The target was a winged helix-turn-helix transcriptional regulator from Gilvimarinus, or possibly one domain of it. The binder, a nanobody, faced a site made of helices, neighbouring strands and loops. Every effect on binding described here is a computational prediction, as is every structure.

Target sequence: MLTDEYRYKILKLLEDNASITQRELAGQLDVSLGWVNACLKQMGDEQLIQAQRSAGQPQYAYQITPCGQRTRRSIAVSVLSTKKSERAALERDISELEAELKQRDTSARGALRANS

Starting nanobody: QVQLQESGGGLVQAGGSLRLSCAASGSTISDYTMGWYRQAPGKLRELVAAIAEDGKPDYADSVKGRFTISRDNAKNTVYLQMNSLKAEDTAVYYCNANDLELGPMEDYWGQGTQVTVSS

Folding the sequences together gives this model.
């Protein structure tokens, strides 16, 4: 399934290299060639991109439509928000583990002092 | 120029199975990425399964483990075996062929075959 993160990644790669091949995209995204083909078709259906062959050239060039540019920016905002939330949750989990290990260390130190 | 014709659609009860076929003519499919897509009313067409020329399949998450795409280049035909069908699988199923040396929108589509899954 084409996710918004993959829409963002594909739009970025097409902007960076408008003449990128479907095989190069599959390699850079670490996905199957059939998946890339399907995703590009879907993004064309969504009017986010266009692919045109230049006259006299064998390669296609991708263009990101105005809708594609707006969609890329909207996704970037949403993905950034999600990533920040994931980071905050992970930081809380780490803090809880650190507190647990300090409690064990403090208890161990207190027991040693009480016995000494 | 490739022409694609789907067959095997119909009405089936939930939990049942269907096998779709896509017969190609006009050119061999051996160099094509073949795919099955589906479209429910009011929705965009979505990938169901794709199979590249090397035979490596890919599936939408919603159908993994239930559907199997295969190709028979000798018969110039692609298949979709659909098992454990659900009401949400109801759609028109389309066969697609794309030569990856062409742009992704320079492709060929079949006419579609209706699959209806009753509860």
């Amino acid at each position: 399934m084409l996710t918004d993160e993959y829409r963002y990644k594909i739009l970025k790669l097409l902007e960076d290299n408008a003449s990128i091949t479907q095989r190069e995209l599959a390699g850079q995204l670490d996905v199957s060639l059939g998946w890339v083909n399907a995703c590009l078709k879907q993004m064309g259906d969504e009017q986010l991109i266009q692919a045109q062959r230049s006259a006299g050239q064998p390669q296609y060039a991708y263009q990101i439509t105005p809708c594609g540019q707006r969609t890329r920016r909207s996704i970037a905002v949403s993905v950034l928000s999600t990533k920040k939330s994931e980071r905050a949750a992970l930081e809380r989990d780490i803090s809880e583990l650190e507190a647990e290990l300090k409690q064990r260390d403090t208890s161990a130190r207190g027991a040693l002092r009480a016995n000494s | 120029q490739v022409q694609l014709q789907e067959s095997g659609g119909g009405l089936v009860q939930a939990g049942g199975s269907l096998r779709l076929s896509c017969a190609a003519s006009g050119s061999t499919i051996s160099d094509y990425t073949m795919g099955w897509y589906r479209q429910a009313p009011g929705k965009l067409r979505e990938l169901v399964a794709a199979i590249a020329e090397d035979g490596k399949p890919d599936y939408a998450d919603s159908v993994k483990g239930r559907f199997t795409i295969s190709r028979d280049n000798a018969k110039n035909t692609v298949y979709l075996q659909m098992n454990s069908l659900k009401a949400e699988d109801t759609a028109v199923y389309y066969c697609n062929a794309n030569d990856l040396e062409l742009g992704p929108m320079e492709d060929y589509w079949g006419q579609g075959t209706q699959v209806t899954v009753s509860s």

Residues are numbered sequentially along each chain, not by an antibody scheme. The target's helices contributed Gln22, Arg23 and much of the stretch from Leu33 to Gly44; its strands contributed Ile49 to Ala51 and Tyr62, and its loops Ser32, Arg53 and Tyr60. Each round made substitutions in the nanobody and was compared with the parent, the best design up to then.

## Round 1

Asn96→Arg, Leu100→Gln and Pro104→Lys all changed CDR3. Asn96 had hydrogen-bonded to target Lys41, Leu100 had rested on target Leu33, and Pro104 on target Leu40 and Tyr62. The combination was predicted to weaken binding sharply, with no reliable binding geometry. Positive charge near target Lys41 and lost hydrophobic packing were both plausible causes.

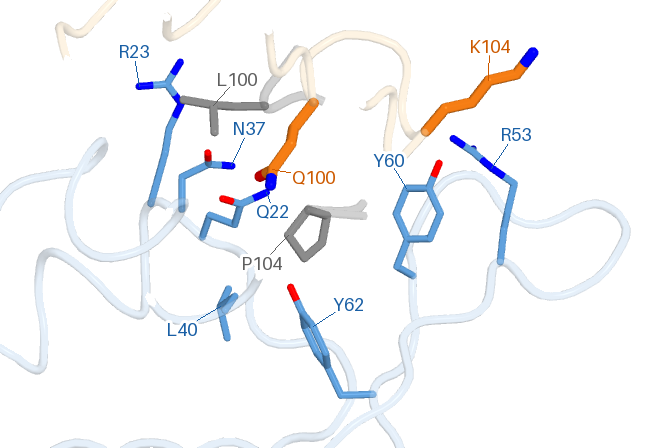
Pro104→Lys and Leu100→Gln overlaid on the parent near target Leu40 and Tyr62, with old side chains gray, new ones orange and target residues blue. Here and below, any dashes link polar atoms that lie close in one sampled model; the text follows the consensus of the predictions, so the two can differ.

## Round 2

Thr33→Asp in CDR1 accompanied Asp58→Glu in CDR2 and Asn98→Asp in CDR3. Thr33 had grazed target Gly34 and Asn37, Asp58 had hydrogen-bonded to target Ser32 and touched Trp35, and Asn98 had hydrogen-bonded to target Asn37. Predicted binding weakened greatly. The nanobody's placement became uncertain, perhaps because burying new acids beside neutral target residues was costly.

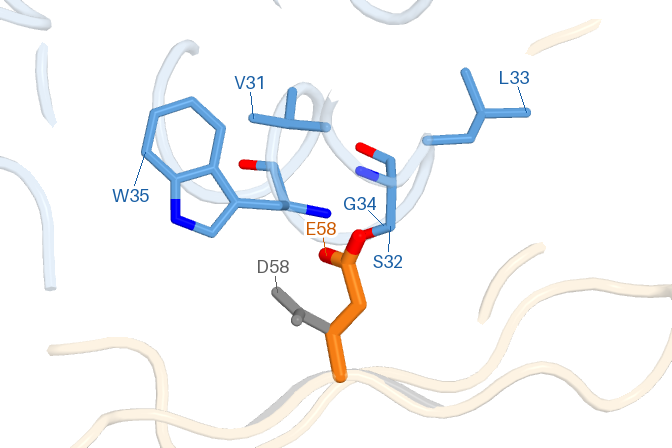
Asp58→Glu overlaid on the parent near target Ser32 and Trp35.

## Round 3

Glu101→Thr, Gly103→Ser and Asp107→Asn altered CDR3. Glu101 and Gly103 had only skirted target Tyr60 and nearby residues, whereas Asp107 had formed a salt bridge with target Lys41. These substitutions were predicted to weaken binding severely, leaving no dependable pose. Neutralizing Asp107 may have mattered, but it was not tested alone.

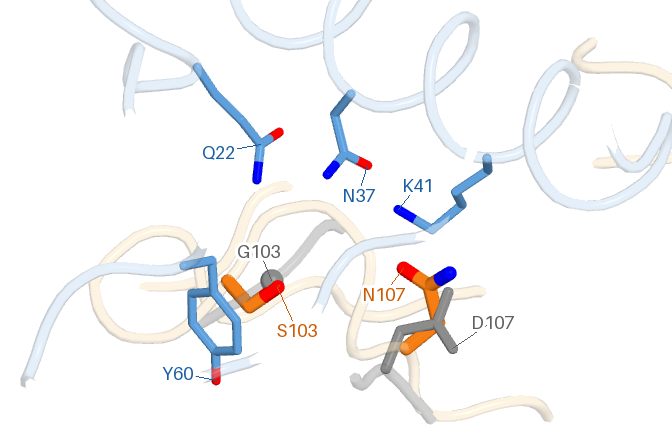
Gly103→Ser and Asp107→Asn overlaid on the parent near target Lys41 and Tyr60.

## Round 4

Pro57→Thr replaced a CDR2 residue with no lasting target contact. It was predicted to weaken binding. Threonine made no steady contact either, and binder Ala50 came off target Gly34, suggesting that the rigid proline had helped shape CDR2.

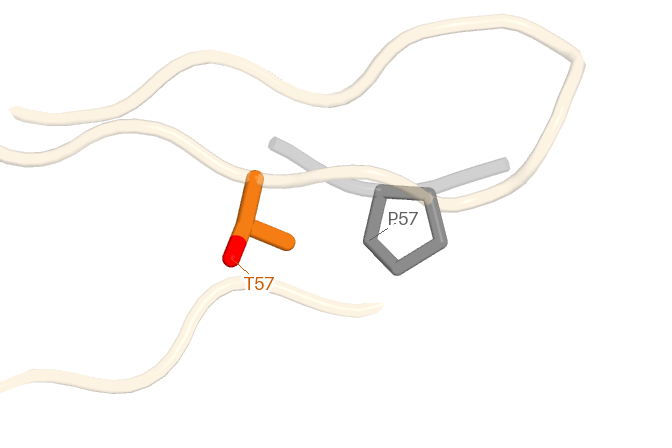
Pro57→Thr, with no target residue close enough to draw.

## Round 5

Leu102→Arg, Met105→Phe and Glu106→Asp came together in CDR3. Leu102 had brushed target Gln22, Arg53 and Tyr60, Met105 had lain against target Ile49, and Glu106 had hydrogen-bonded to target Tyr60. The set was predicted to strengthen binding and became the parent.

Phe105 spread across target Leu40, Lys41, Gly44, Ile49, Gln50 and Ala51, a patch apparently suited to a broad hydrophobic ring. Asp106 kept the hydrogen bond and added a salt bridge to target Arg53, although Arg102 put a like charge near that same arginine. Binder Asn98 also gained a hydrogen bond to target Lys41. The gain could not be assigned to any one substitution.

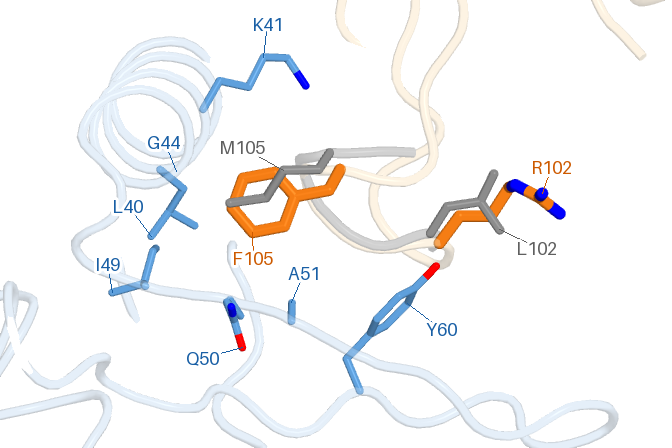
Met105→Phe and Leu102→Arg with target Leu40, Lys41, Ile49 and Tyr60.

## Round 6

Glu53→Asp shortened the CDR2 acid paired with target Arg23. Predicted binding was essentially unchanged, and the parent stayed. The salt bridge survived while other contacts shuffled, so either acid seemed able to reach the flexible arginine.

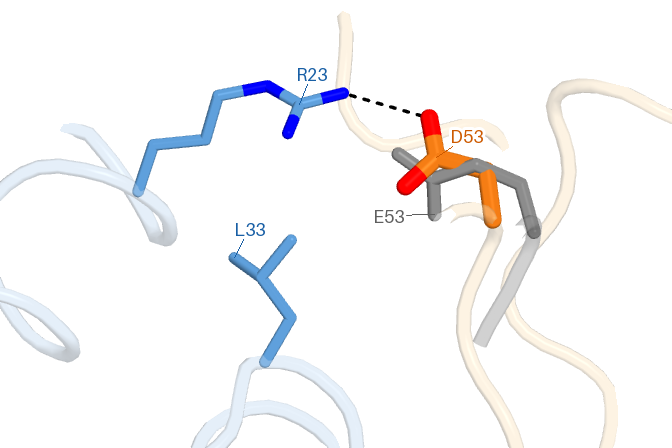
Glu53→Asp with target Arg23 and Leu33.

## Round 7

Phe105→Glu put an acid in place of the ring covering the patch around target Leu40 and Ile49. This was predicted to weaken binding drastically, and no credible pose emerged. A carboxylate probably could not replace the ring's nonpolar packing, even with target Lys41 nearby.

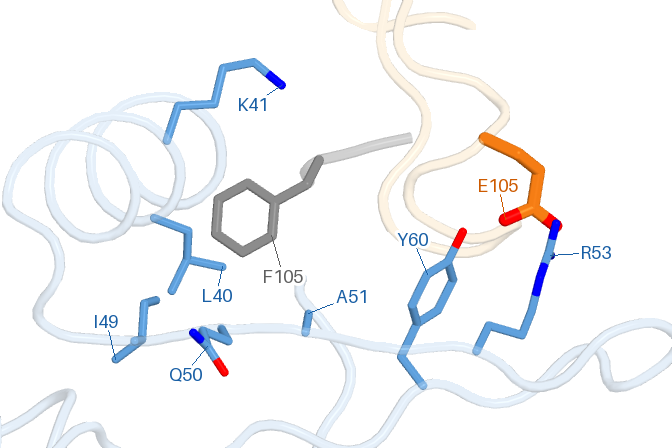
Phe105→Glu overlaid on the parent near target Leu40, Lys41 and Ile49.

## Round 8

Leu100→Arg, Arg102→Asp and Phe105→Val replaced the residues beside target Leu33, Arg53 and the Ile49 patch, respectively. Binding was predicted to be far weaker, with the pose unresolved. Any benefit from an acid near target Arg53 may have been outweighed by lost hydrophobic coverage at the other positions.

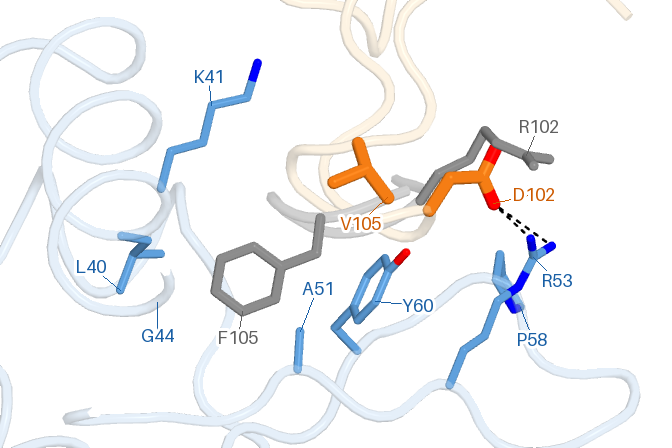
Phe105→Val and Arg102→Asp with target Leu40, Lys41 and Arg53.

## Round 9

Thr33→Ile, Asn98→Tyr and Leu100→Ile were combined. Thr33 had touched target Asn37, Asn98 had hydrogen-bonded to target Asn37 and Lys41, and Leu100 had met target Leu33. The prediction was for weaker binding.

Both isoleucines touched target Leu33, but Tyr98 lay against target Gln22 without the old hydrogen bonds. Binder Pro104 also lost its backbone hydrogen bond to target Lys41. The added packing apparently did not repay these polar losses.

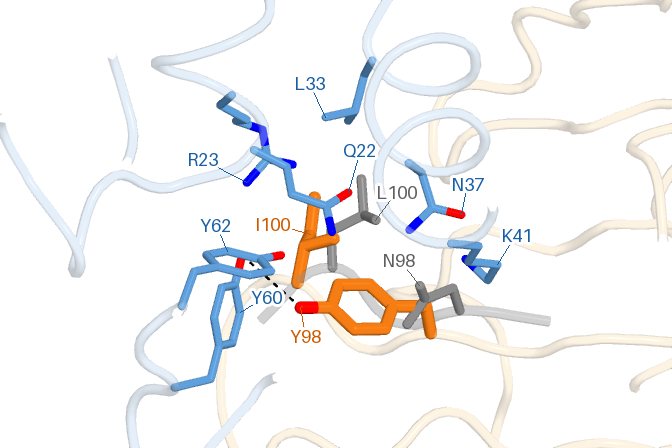
Asn98→Tyr and Leu100→Ile with target Gln22, Leu33, Asn37 and Lys41.

## Round 10

Gly103→Gln added a side chain where CDR3 had passed lightly over target Gln22 and Tyr60. It was predicted to weaken binding markedly, and the complex could not be modelled with confidence. The loop may have needed a backbone conformation that glycine adopts most easily.

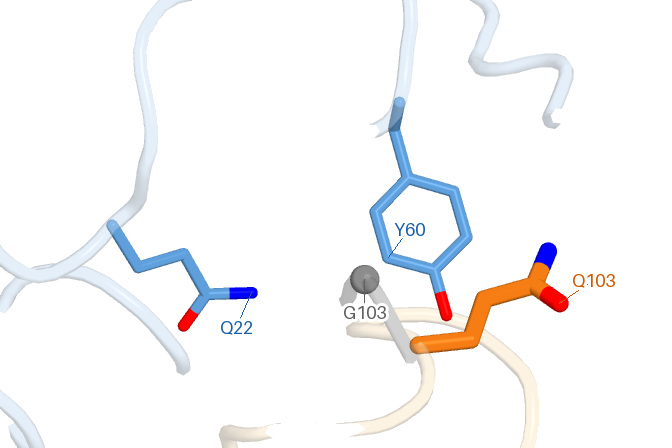
Gly103→Gln with target Gln22 and Tyr60.

## Round 11

Asp58→Gln exchanged the CDR2 acid hydrogen-bonded to target Ser32 for a longer amide. Predicted binding weakened. Gln58 only grazed target Ser32, Gly34 and Trp35, and target Arg23 switched its salt bridge from binder Glu53 to Glu101. The short aspartate seemed better placed to reach the serine.

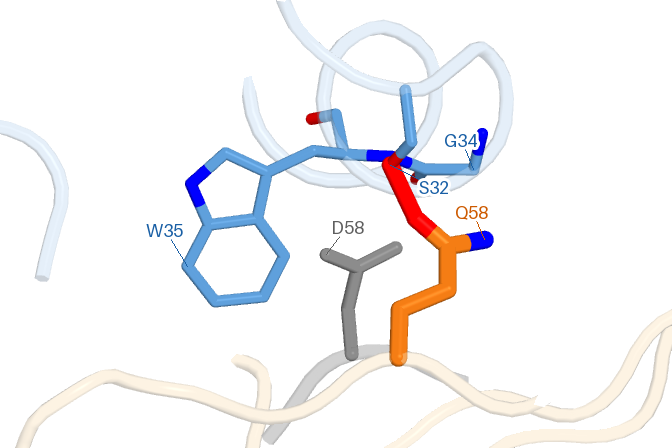
Asp58→Gln with target Ser32, Gly34 and Trp35.

## Round 12

Arg102→Thr, Gly103→Ser and Phe105→Gln changed the CDR3 segment running past target Arg53 and Tyr60 to the Ile49 patch. Together they were predicted to weaken binding. The nanobody shifted, gaining contacts with target Gly34 and Trp35, while Ser103 and Gln105 held nothing steadily. Removing the charge repulsion evidently did not compensate, perhaps because the ring had anchored the loop.

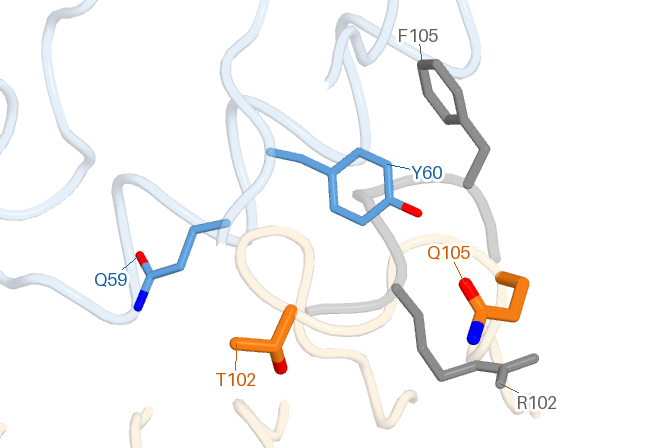
Phe105→Gln and Arg102→Thr near target Gln59 and Tyr60, with the parent overlaid on the new pose.

## Round 13

Asp58→Tyr brought an aromatic ring to the position hydrogen-bonded to target Ser32. A large weakening of binding was predicted. Tyr58 packed against target Trp35 and hydrogen-bonded to it and to the backbone of target Met1, but no longer to Ser32. The contacts did not explain the size of the loss, a reminder that new hydrogen bonds need not help.

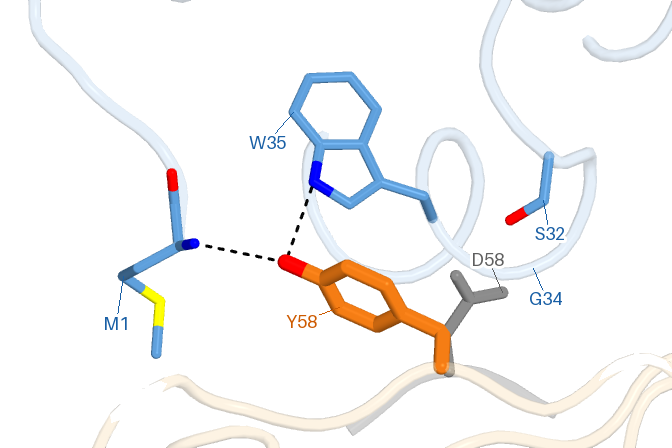
Asp58→Tyr with target Met1, Ser32 and Trp35.

## Round 14

Glu53→Val, Asp58→Asn and Leu100→Glu replaced the partners of target Arg23, Ser32 and Leu33, respectively. They were predicted to weaken binding steeply, and no trustworthy pose remained. Removing a salt bridge while placing an acid against a leucine probably compounded the damage.

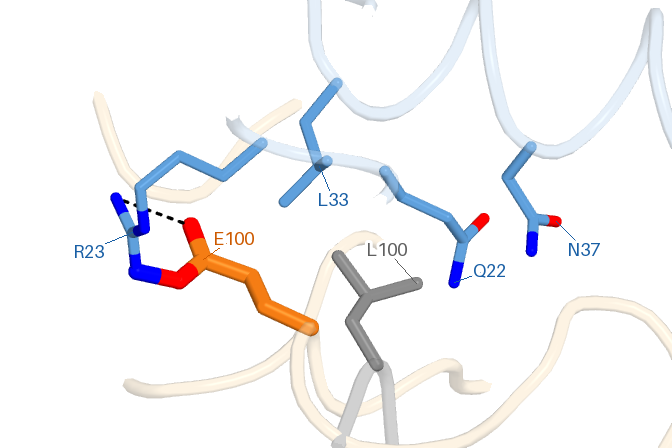
Leu100→Glu with target Arg23, Leu33 and Asn37.

## Round 15

Thr33→Glu, Gly103→Val and Pro104→Glu came next. Thr33 had touched target Asn37, and Gly103 had skimmed target Gln22 and Tyr60. Pro104 had nestled against target Gln22, Leu40 and Tyr62, its backbone hydrogen-bonded to target Lys41. Predicted binding was much weaker, and the placement doubtful. Losing both glycine and proline may have reshaped CDR3.

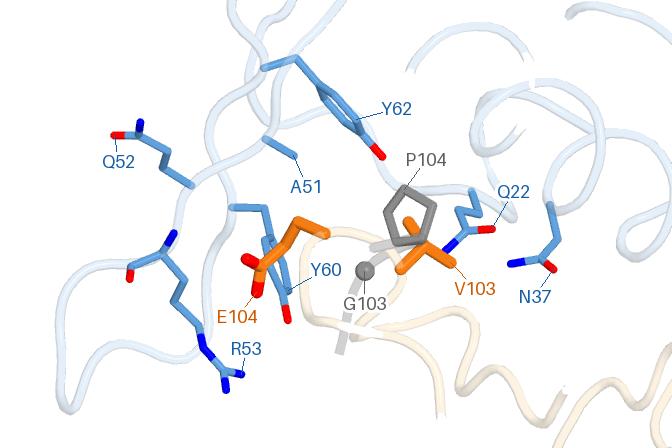
Pro104→Glu and Gly103→Val overlaid on the parent near target Gln22, Tyr60 and Tyr62.

## Round 16

Pro104→Gly removed only the ring lying against target Gln22, Leu40 and Tyr62. This was predicted to weaken binding heavily, without a convincing pose. Proline probably supplied both nonpolar packing and backbone rigidity, neither of which glycine offers.

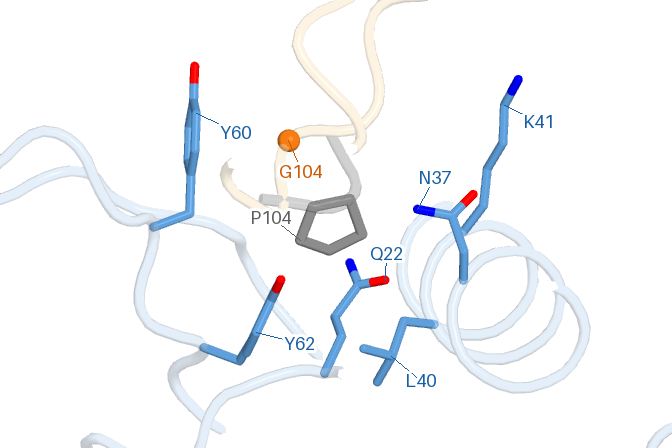
Pro104→Gly with target Leu40, Lys41 and Tyr62.

## Round 17

Asp106→Thr replaced the CDR3 acid that had engaged target Arg53 and Tyr60. The substitution was predicted to weaken binding. Thr106 found no stable partner, and binder Tyr37 and Asn98 lost their contacts with target Lys41, so the aspartate may have helped position the whole loop.

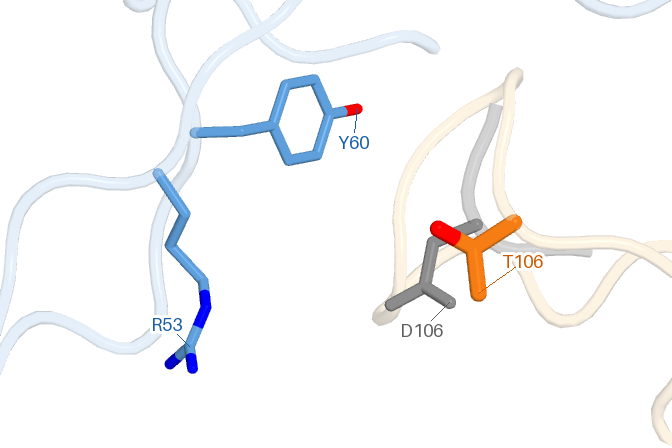
Asp106→Thr with target Arg53 and Tyr60.

## Round 18

Thr33→Leu enlarged the CDR1 side chain resting on target Asn37. It was predicted to strengthen binding greatly and became the parent. The leucine still rested on Asn37, and binder Asp106 actually lost its salt bridge to target Arg53. A larger nonpolar group may have filled the space better, but the contacts alone did not account for the gain.

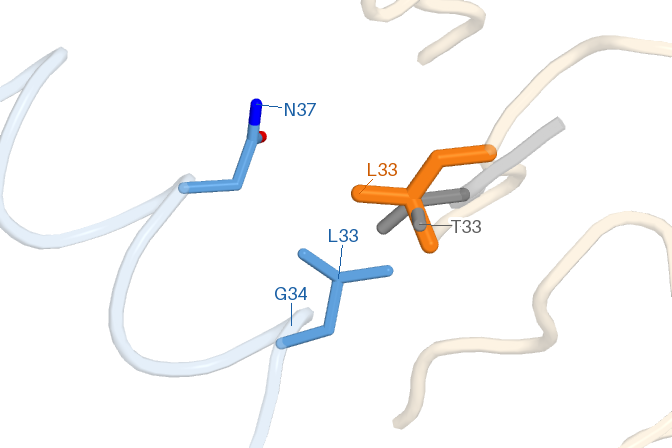
Thr33→Leu with target Leu33, Gly34 and Asn37.

## Round 19

Asn96→Gln, Leu100→Ile and Gly103→Tyr altered CDR3. Leu100 had packed against target Leu33, while Asn96 had only brushed target Asn37 and Lys41, and Gly103 target Gln22 and Tyr60. Binding was predicted to weaken substantially.

Gln96 stayed marginal, Ile100 touched target Gln22 and Leu33, and Tyr103 met target Tyr60. However, binder Pro104 lost its hold on target Gln22, Leu40 and Lys41, suggesting that the loop had been displaced.

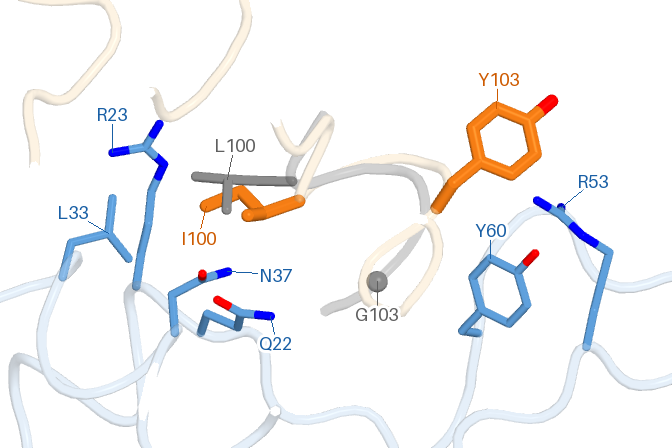
Leu100→Ile and Gly103→Tyr with target Gln22, Leu33 and Tyr60.

## The final design and its target

The best design came from round 18 and carried Thr33→Leu, Leu102→Arg, Met105→Phe and Glu106→Asp. It was predicted to bind far more strongly than the starting nanobody, with a confidently modelled interface.

Final nanobody: QVQLQESGGGLVQAGGSLRLSCAASGSTISDYLMGWYRQAPGKLRELVAAIAEDGKPDYADSVKGRFTISRDNAKNTVYLQMNSLKAEDTAVYYCNANDLERGPFDDYWGQGTQVTVSS

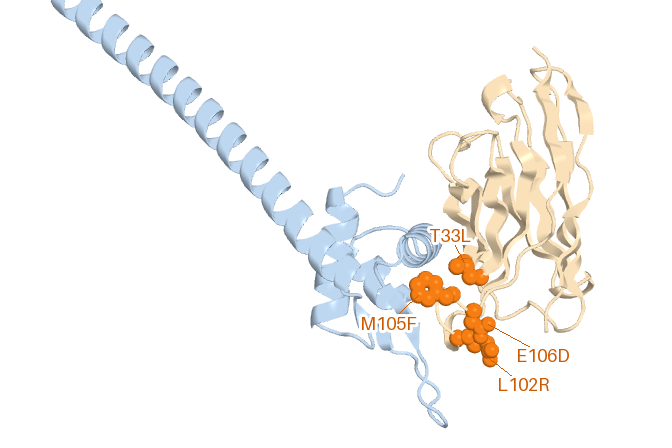
The final complex, with the target pale blue, the binder pale orange and side chains that differ from the start as orange spheres.

The predictions favored a hydrophobic CDR3 anchor: binder Phe105 across the patch from target Leu40 to Ala51, and Pro104 against target Leu40 and Tyr62, preceded by Gly103. They also favored leucine at binder position 33, against target Asn37. Binder Leu100 covered target Leu33, though its contribution was never isolated.

Around that core, the predictions favored well-placed polar groups: Asp58 for target Ser32, either acid at binder position 53 for target Arg23, Asn98 for target Asn37 and Lys41, and Asp107 for target Lys41. Support for Asn98 and Asp107 came only from combined substitutions. Aspartate was preferred to threonine at binder position 106, although its salt bridge proved dispensable, and Arg102 was carried along without evidence that it helped.

The predictions argued against charged or polar replacements for Phe105, bulkier side chains at binder position 58, and giving up the loop-shaping Pro57, Gly103 or Pro104.